The starting design is a nanobody modelled against a bacterial cache domain-containing protein. All structures and binding effects described here are computed, and none has been measured.

Target: MNKAADLINRKGKEAFQEFRVKGSEWFHGTTYLFVYDMNSKVLLNPAFPAREGTMVTGQKDANGKLFHDALIETAADKGSGWVDYMFPKPGQSTPSHKWTYVKSVKIDGEAGLVGSGFYPD

Starting nanobody: EVQLVESGGGVVQPGGSLRLSCAASGSFDLIEFAAWYRQAPGKQRELVALIPDEGNPYSADSVKGRFTISRVNAKDTVYLQMNSLRPEDTALYYCYMITLLGGREDKYWGQGTLVTVSS

The two are predicted to dock like this:
Amino acid sequence: MNKAADLINRKGKEAFQEFRVKGSEWFHGTTYLFVYDMNSKVLLNPAFPAREGTMVTGQKDANGKLFHDALIETAADKGSGWVDYMFPKPGQSTPSHKWTYVKSVKIDGEAGLVGSGFYPD
Amino acid sequence: EVQLVESGGGVVQPGGSLRLSCAASGSFDLIEFAAWYRQAPGKQRELVALIPDEGNPYSADSVKGRFTISRVNAKDTVYLQMNSLRPEDTALYYCYMITLLGGREDKYWGQGTLVTVSS
Repeated sequence: MNKAADLINRKGKEAFQEFRVKGSEWFHGTTYLFVYDMNSKVLLNPAFPAREGTMVTGQKDANGKLFHDALIETAADKGSGWVDYMFPKPGQSTPSHKWTYVKSVKIDGEAGLVGSGFYPD
Repeated sequence: EVQLVESGGGVVQPGGSLRLSCAASGSFDLIEFAAWYRQAPGKQRELVALIPDEGNPYSADSVKGRFTISRVNAKDTVYLQMNSLRPEDTALYYCYMITLLGGREDKYWGQGTLVTVSS
């Protein structure tokens, strides 16, 4: 995660092309990076590309948790931290339990977050 | 294939300490995530602590300040230092790892090690 945050802080959105490469350290199996700005806009999600450009404020997971808001709050208030929620694995529509680490970043001068997690089941 | 071998469980008095160990053996390039889970009788398995390959570890609120997960990269071993133990910490403690081998992620659970906290 620190390596990904450093790349974003240095290169801004140019870092995203590396994060989209399947089979790389960034995108393999069920592991991928996602990026939001602090206005709740999805800037990067290579596992669910149709989500890019959408606003996620107020969206709930399968258990009713406002998980996008929790991720943004964690990054904004603490700089980094862990949040759990229900979210589909790459290539699936059925939600699975996910633990995500988020870290605040600057993206071409604008505040944002980068996150990655794992699915224990 | 990877095997996880847990050790360090036992019977301890309230306020005592234990250190759990989990050694990974087999074929893998790296451990992407490691965690300790626990399951008390009649309850669902819950996350206790986790440590990523890169990033800060996490401890659940119920054990925060008392339990610390750590790892030794050279030995592929993960530890759980449990301090100020309470009767409600009594459970079967499971090691969990996600490994990477040639771009493929695999998930492994240990058999569990029993921790009993009783006077």

Numbering is sequential along each chain, not by an antibody scheme, and residues belong to the nanobody unless marked as the target's. F33, L47, L50, P52, Y58 and I98 cover an aromatic patch on the target's strands, formed by W82, W99 and F118. In CDR2, E54 hydrogen-bonds to the target's N-terminal backbone and N56 to target W82 and Y101. E32, L100 and E105 gather around target H28, while Y96 and K107 bind the C-terminal backbone. This design is the first baseline, the running best on which each variant is built.

## Variant 1: F33W+G55L

F33W+G55L gives a large predicted loss. F33, in CDR1, lay against target W82, G117 and F118, and G55 grazed target Y101. The variant has no reliable pose, but the added bulk may crowd the patch or strain CDR2.

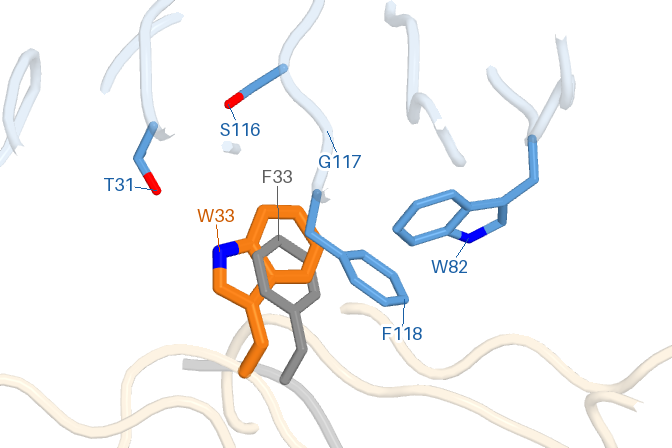
F33W near target W82, G117 and F118, with the old side chain gray, the new one orange and target residues blue. Here and below, any dashes link polar atoms that lie close in one sampled model; only those that persist from model to model count as bonds in the text.

## Variant 2: E32Y+L100K

With E32Y+L100K, predicted affinity falls sharply. Both original residues touched target H28, E32 also through a hydrogen bond. A bulky ring and a positive charge may suit this histidine poorly, though the new contacts cannot be resolved.

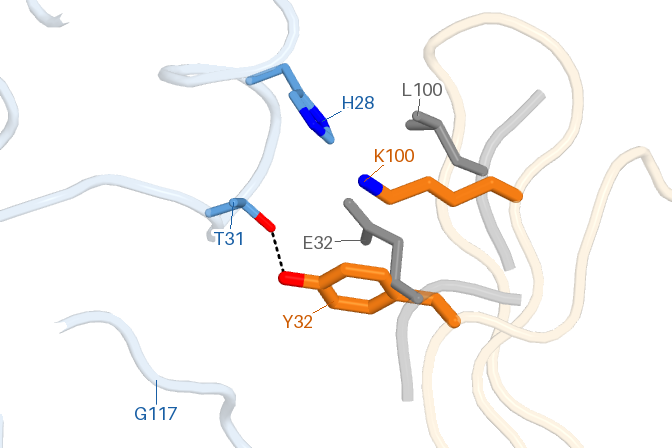
E32Y+L100K beside target H28 and T31.

## Variant 3: F33I+K107V

F33I+K107V comes out far behind in the prediction, with its placement uncertain. Isoleucine removes a ring from the aromatic patch. Valine removes a positive charge near target K89, but also the amine suited to bonding with the backbone of target Y119 and D121.

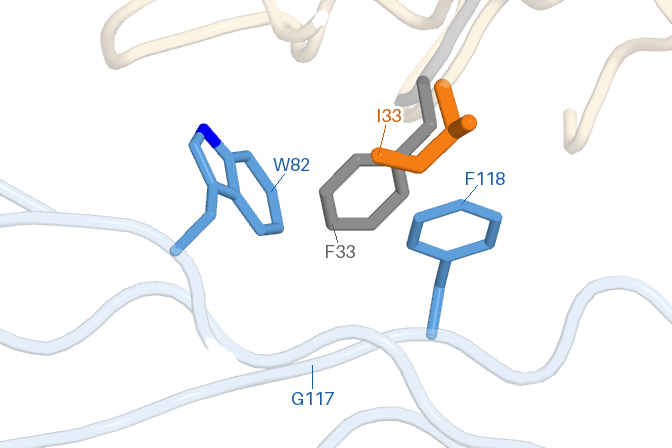
F33I facing target W82, G117 and F118.

## Variant 4: Y96N+K107R

Y96N+K107R brings a predicted loss and no dependable pose. Asparagine is probably too short to reproduce Y96's packing and backbone hydrogen bond at target P120, while arginine keeps a like charge near target K89.

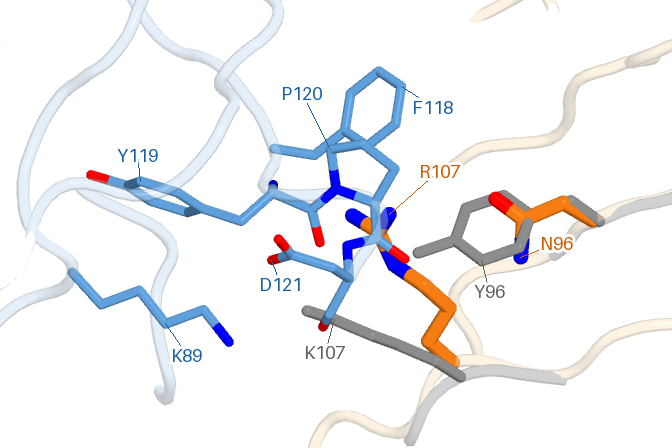
Y96N+K107R laid onto the baseline pose, near target K89, Y119, P120 and D121.

## Variant 5: L50G+P52F

Predicted affinity falls with L50G+P52F. L50 touched target W82, W99 and F118, and P52 rested on that same W82. The new arrangement is uncertain, but glycine may leave a hollow that the nearby phenylalanine cannot fill.

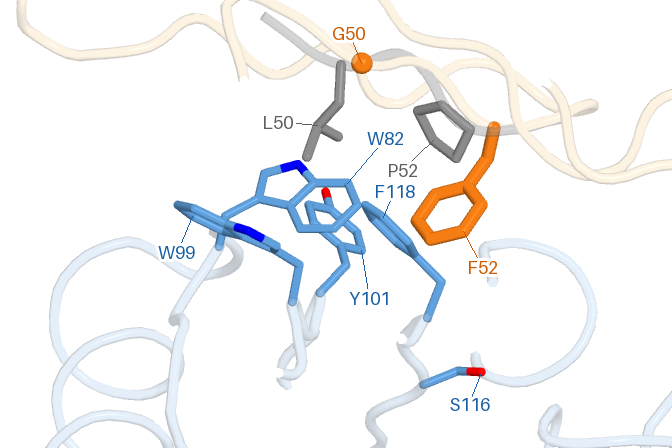
L50G+P52F opposite target W82, W99 and F118.

## Variant 6: P52V+E105H

P52V+E105H produces a large predicted loss and cannot be placed reliably. Valine alters a contact with target W82, while histidine replaces a carboxylate that hydrogen-bonded to target T30 and T31. Losing those bonds is a plausible cause, although the mutations are not separated.

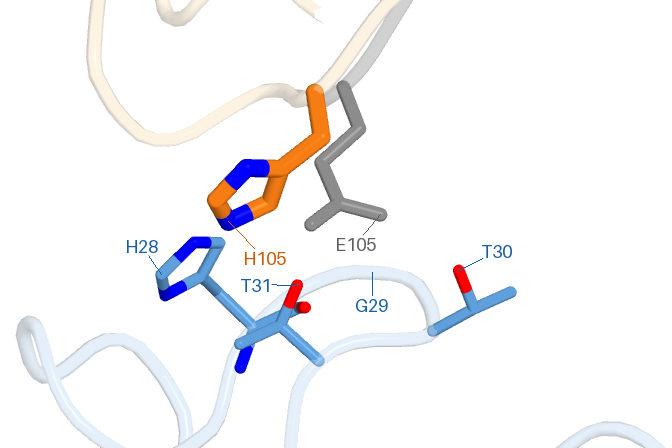
E105H laid onto the baseline pose, beside target H28, G29, T30 and T31.

## Variant 7: G55S+Y96F

G55S+Y96F comes out behind in the prediction, without a well-defined complex. Phenylalanine lacks the hydroxyl that Y96 offered to the backbone of target P120. Serine may also restrict a CDR2 turn that glycine accommodates near target Y101.

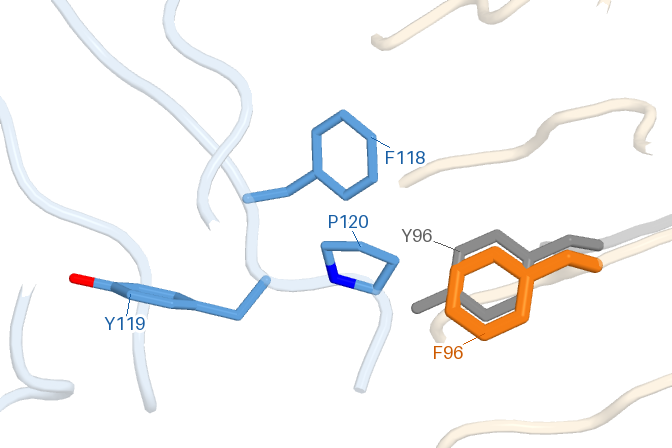
Y96F near target F118, Y119 and P120.

## Variant 8: P57L+Y58R

For P57L+Y58R the predicted loss is large. P57 only brushed target W82, whereas Y58 packed against target W82 and W99. No trustworthy pose emerges, but a flexible, charged arginine probably covers these tryptophans less well than a ring.

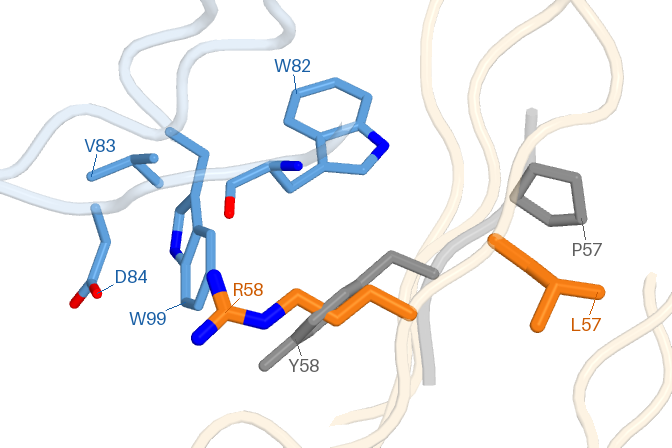
P57L+Y58R next to target W82 and W99.

## Variant 9: P57S+L101S

P57S+L101S yields a predicted gain and becomes the baseline. Like the proline, S57 only skims target W82, and CDR3 position 101 has no lasting contact before or after. E54 gains packing against target N2. A more adaptable CDR2 might help, but the contacts explain little.

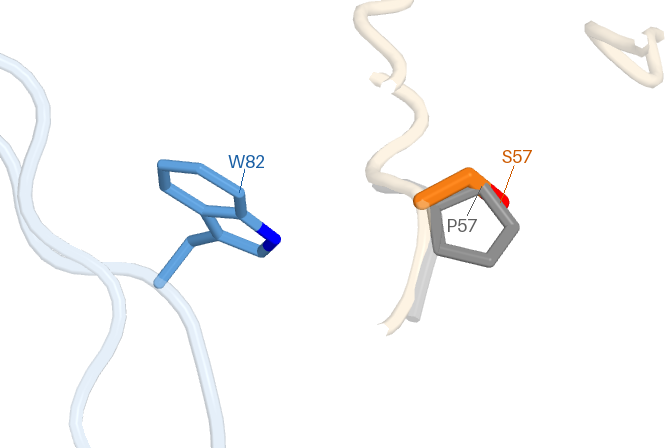
P57S beside target W82.

## Variant 10: L50W+I98F

Predicted affinity falls steeply with L50W+I98F. L50 sat in the middle of the aromatic patch, and I98 against target F118. The larger rings may not fit there, though the pose is too uncertain to show a clash.

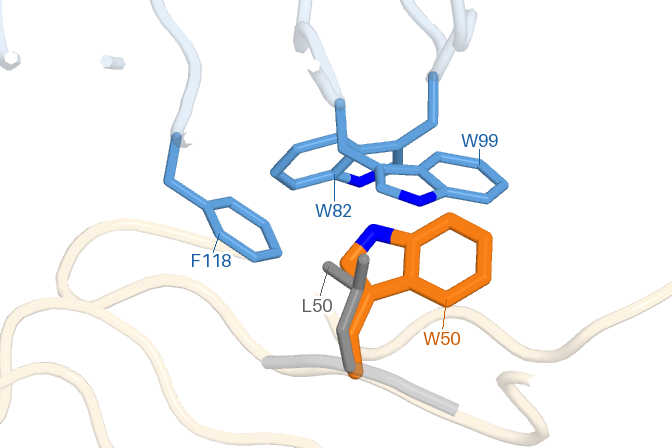
L50W laid onto the baseline pose, against target W82, W99 and F118.

## Variant 11: E32K+Y58G

E32K+Y58G ends up far behind in the prediction, with no settled binding mode. Lysine reverses the charge of a hydrogen-bond partner of target H28. Glycine removes the ring covering target W82 and W99, presumably a considerable sacrifice of buried surface.

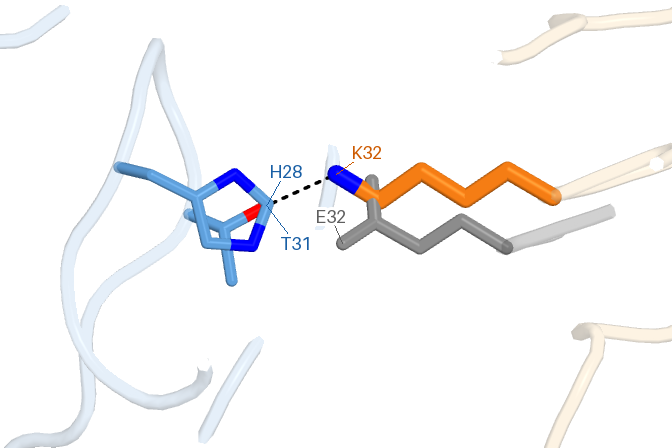
E32K near target H28 and T31.

## Variant 12: P52D+D106N

P52D+D106N delivers a large predicted gain and is carried forward as the baseline. D52 keeps the contact with target W82 and adds target F118, while position 106 remains without a steady partner. E54 now packs against target M1, and N56 trades its backbone hydrogen bond to target W82 for packing. L50 loses touch with target F118. These shifts suggest that CDR2 settles differently, but neither mutation can be credited alone.

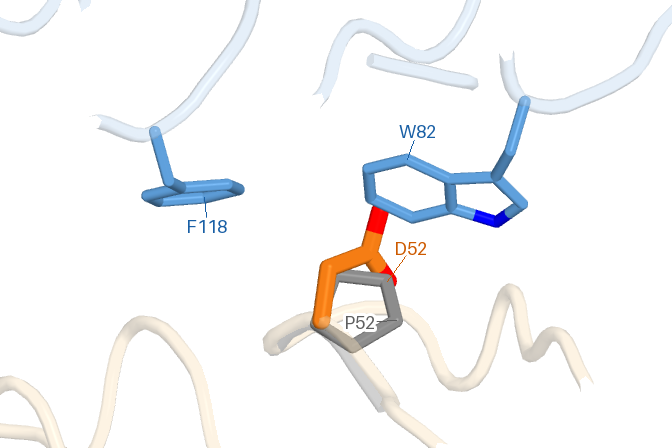
P52D against target W82 and F118.

## Variant 13: E32L+Y58H

E32L+Y58H leaves predicted affinity about level, so the baseline stays. L32 loses the hydrogen bond to target H28 and only grazes it and target F118. H58 still packs against target W82 and W99. The E32 bond therefore seems dispensable, and a smaller ring appears adequate at 58.

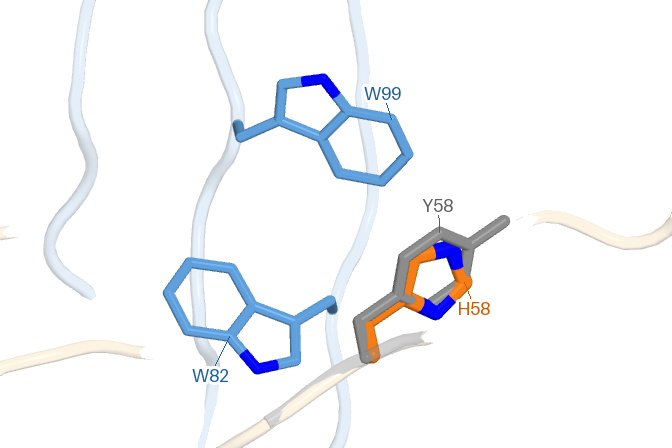
Y58H against target W82 and W99.

## Variant 14: G103E+K107D

G103E+K107D is roughly neutral in the prediction and is not kept. Position 103 exchanges a faint contact with target H28 for packing on target G23. D107 removes the like charge near target K89, but loses the backbone bond to target Y119 and merely brushes target D121. W109 gains packing on that aspartate, while Y96 loses its bond to target P120. These changes may cancel.

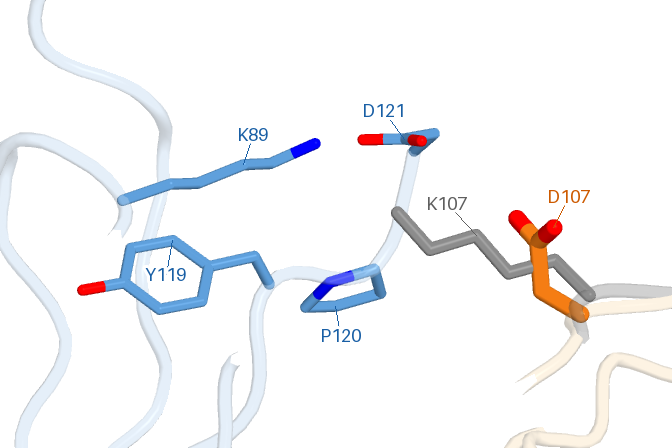
K107D near target K89, Y119, P120 and D121.

## Variant 15: N56F+L100V

N56F+L100V incurs a large predicted loss. F56 packs against target N2 and Y101 but gives up asparagine's hydrogen bonds to both, along with its packing on target W82. V100 still touches target H28. New bonds from E32 and E105 to target T31 do not compensate, suggesting that the amide at 56 matters.

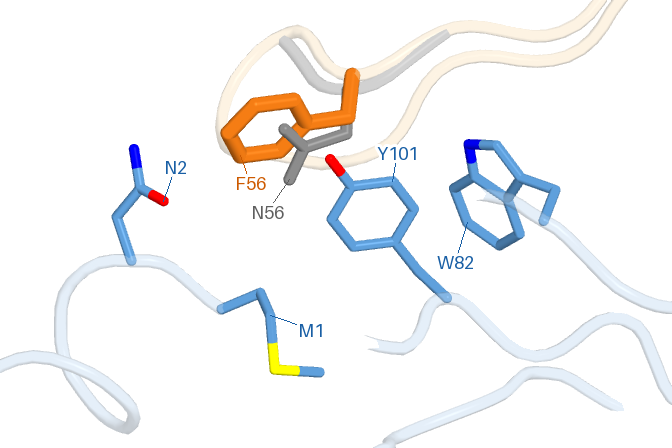
N56F among target N2, W82 and Y101.

## Variant 16: N56T+I98P

With N56T+I98P, predicted affinity falls a long way and the pose becomes uncertain. Threonine is polar but may not reach both target N2 and Y101. Proline may distort the base of CDR3, where I98 met target F118.

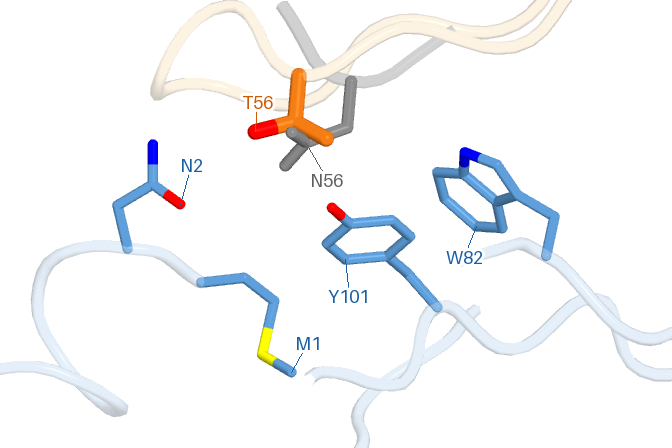
N56T near target N2, W82 and Y101.

## Variant 17: E54I+Y96T

E54I+Y96T comes out well behind in the prediction, by a large margin. I54 retains packing on target N2 but loses the hydrogen bonds to the backbone of target M1, N2 and K3, a helix start well suited to a carboxylate. T96 loses its bond to target P120 and scarcely reaches it. Both ends of the interface probably weaken, despite added packing by F33 on target W82 and E105 on target G29.

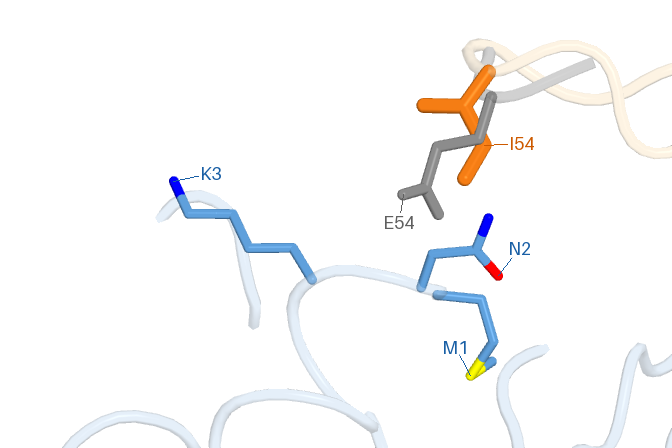
E54I beside target M1, N2 and K3.

## Variant 18: Y58F+G102R

Y58F+G102R makes little predicted difference, and the baseline stands. F58 preserves the packing on target W82 and W99, so the hydroxyl appears unnecessary. Position 102 has no stable contact as either residue, and E105 adds packing on target G29.

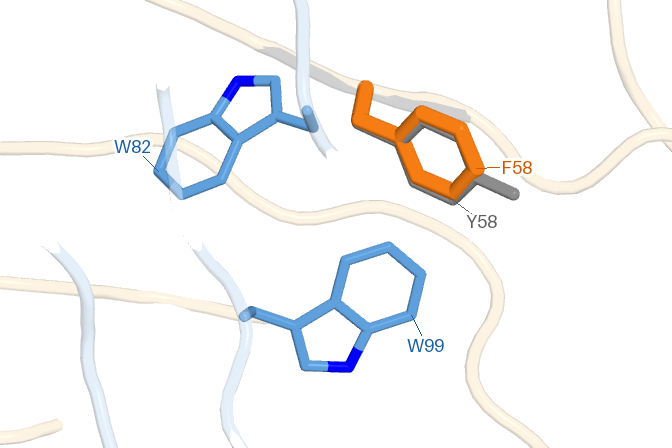
Y58F facing target W82 and W99.

## Variant 19: Y58F+L100F

Y58F+L100F results in a predicted loss. F58 still covers target W82 and W99, and F100 still meets target H28, so the contacts offer no explanation. Because Y58F was tolerated in the previous variant, the larger side chain at 100 is the likelier cause.

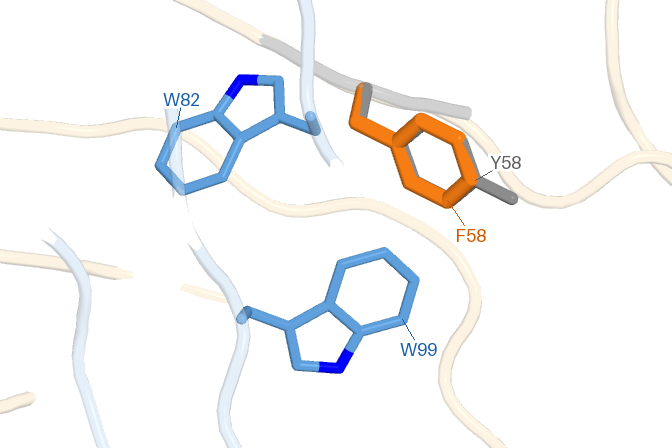
Y58F alongside target W82 and W99.

## What the target wants from a binder

The best design is variant 12, which carries P52D+P57S+L101S+D106N. It has a confidently modelled interface and a large predicted gain over the start.

Final nanobody: EVQLVESGGGVVQPGGSLRLSCAASGSFDLIEFAAWYRQAPGKQRELVALIDDEGNSYSADSVKGRFTISRVNAKDTVYLQMNSLRPEDTALYYCYMITLSGGRENKYWGQGTLVTVSS

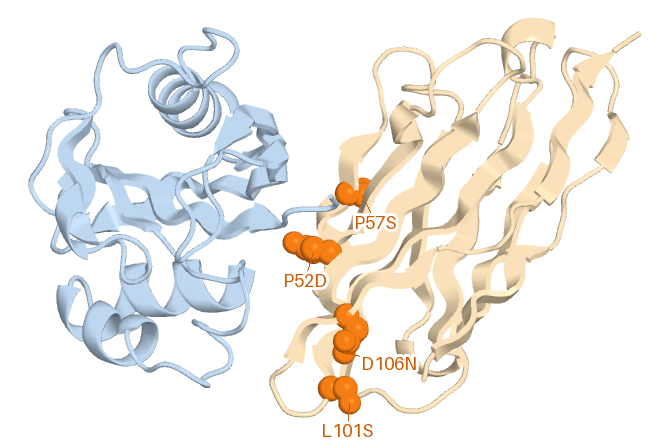
The final complex, with the target pale blue, the nanobody pale orange and side chains that differ from the start as orange spheres.

The predictions favor close-fitting coverage of target W82, W99 and F118: phenylalanine at 33, aliphatic side chains at 47, 50 and 98, and a ring at 58, whether tyrosine, phenylalanine or histidine. At 52, aspartate accompanies the largest predicted gain, whereas valine and phenylalanine appear only in predicted losses.

Around this core, they favor keeping the polar anchors: E54 at the target's N-terminal backbone, N56 between target N2 and Y101, E105 at target T30 and T31, and Y96 at target P120. Leucine remains the preferred residue at 100, against target H28, and glycine at 55. Positions 32 and 107 tolerate some substitutions, and serine is favored jointly at 57 and 101.

The predictions argue against enlarging or hollowing out the core, removing the ring at 58, or replacing the anchors with side chains unable to make their hydrogen bonds. Since every variant pairs two mutations, these preferences for individual positions remain inferences.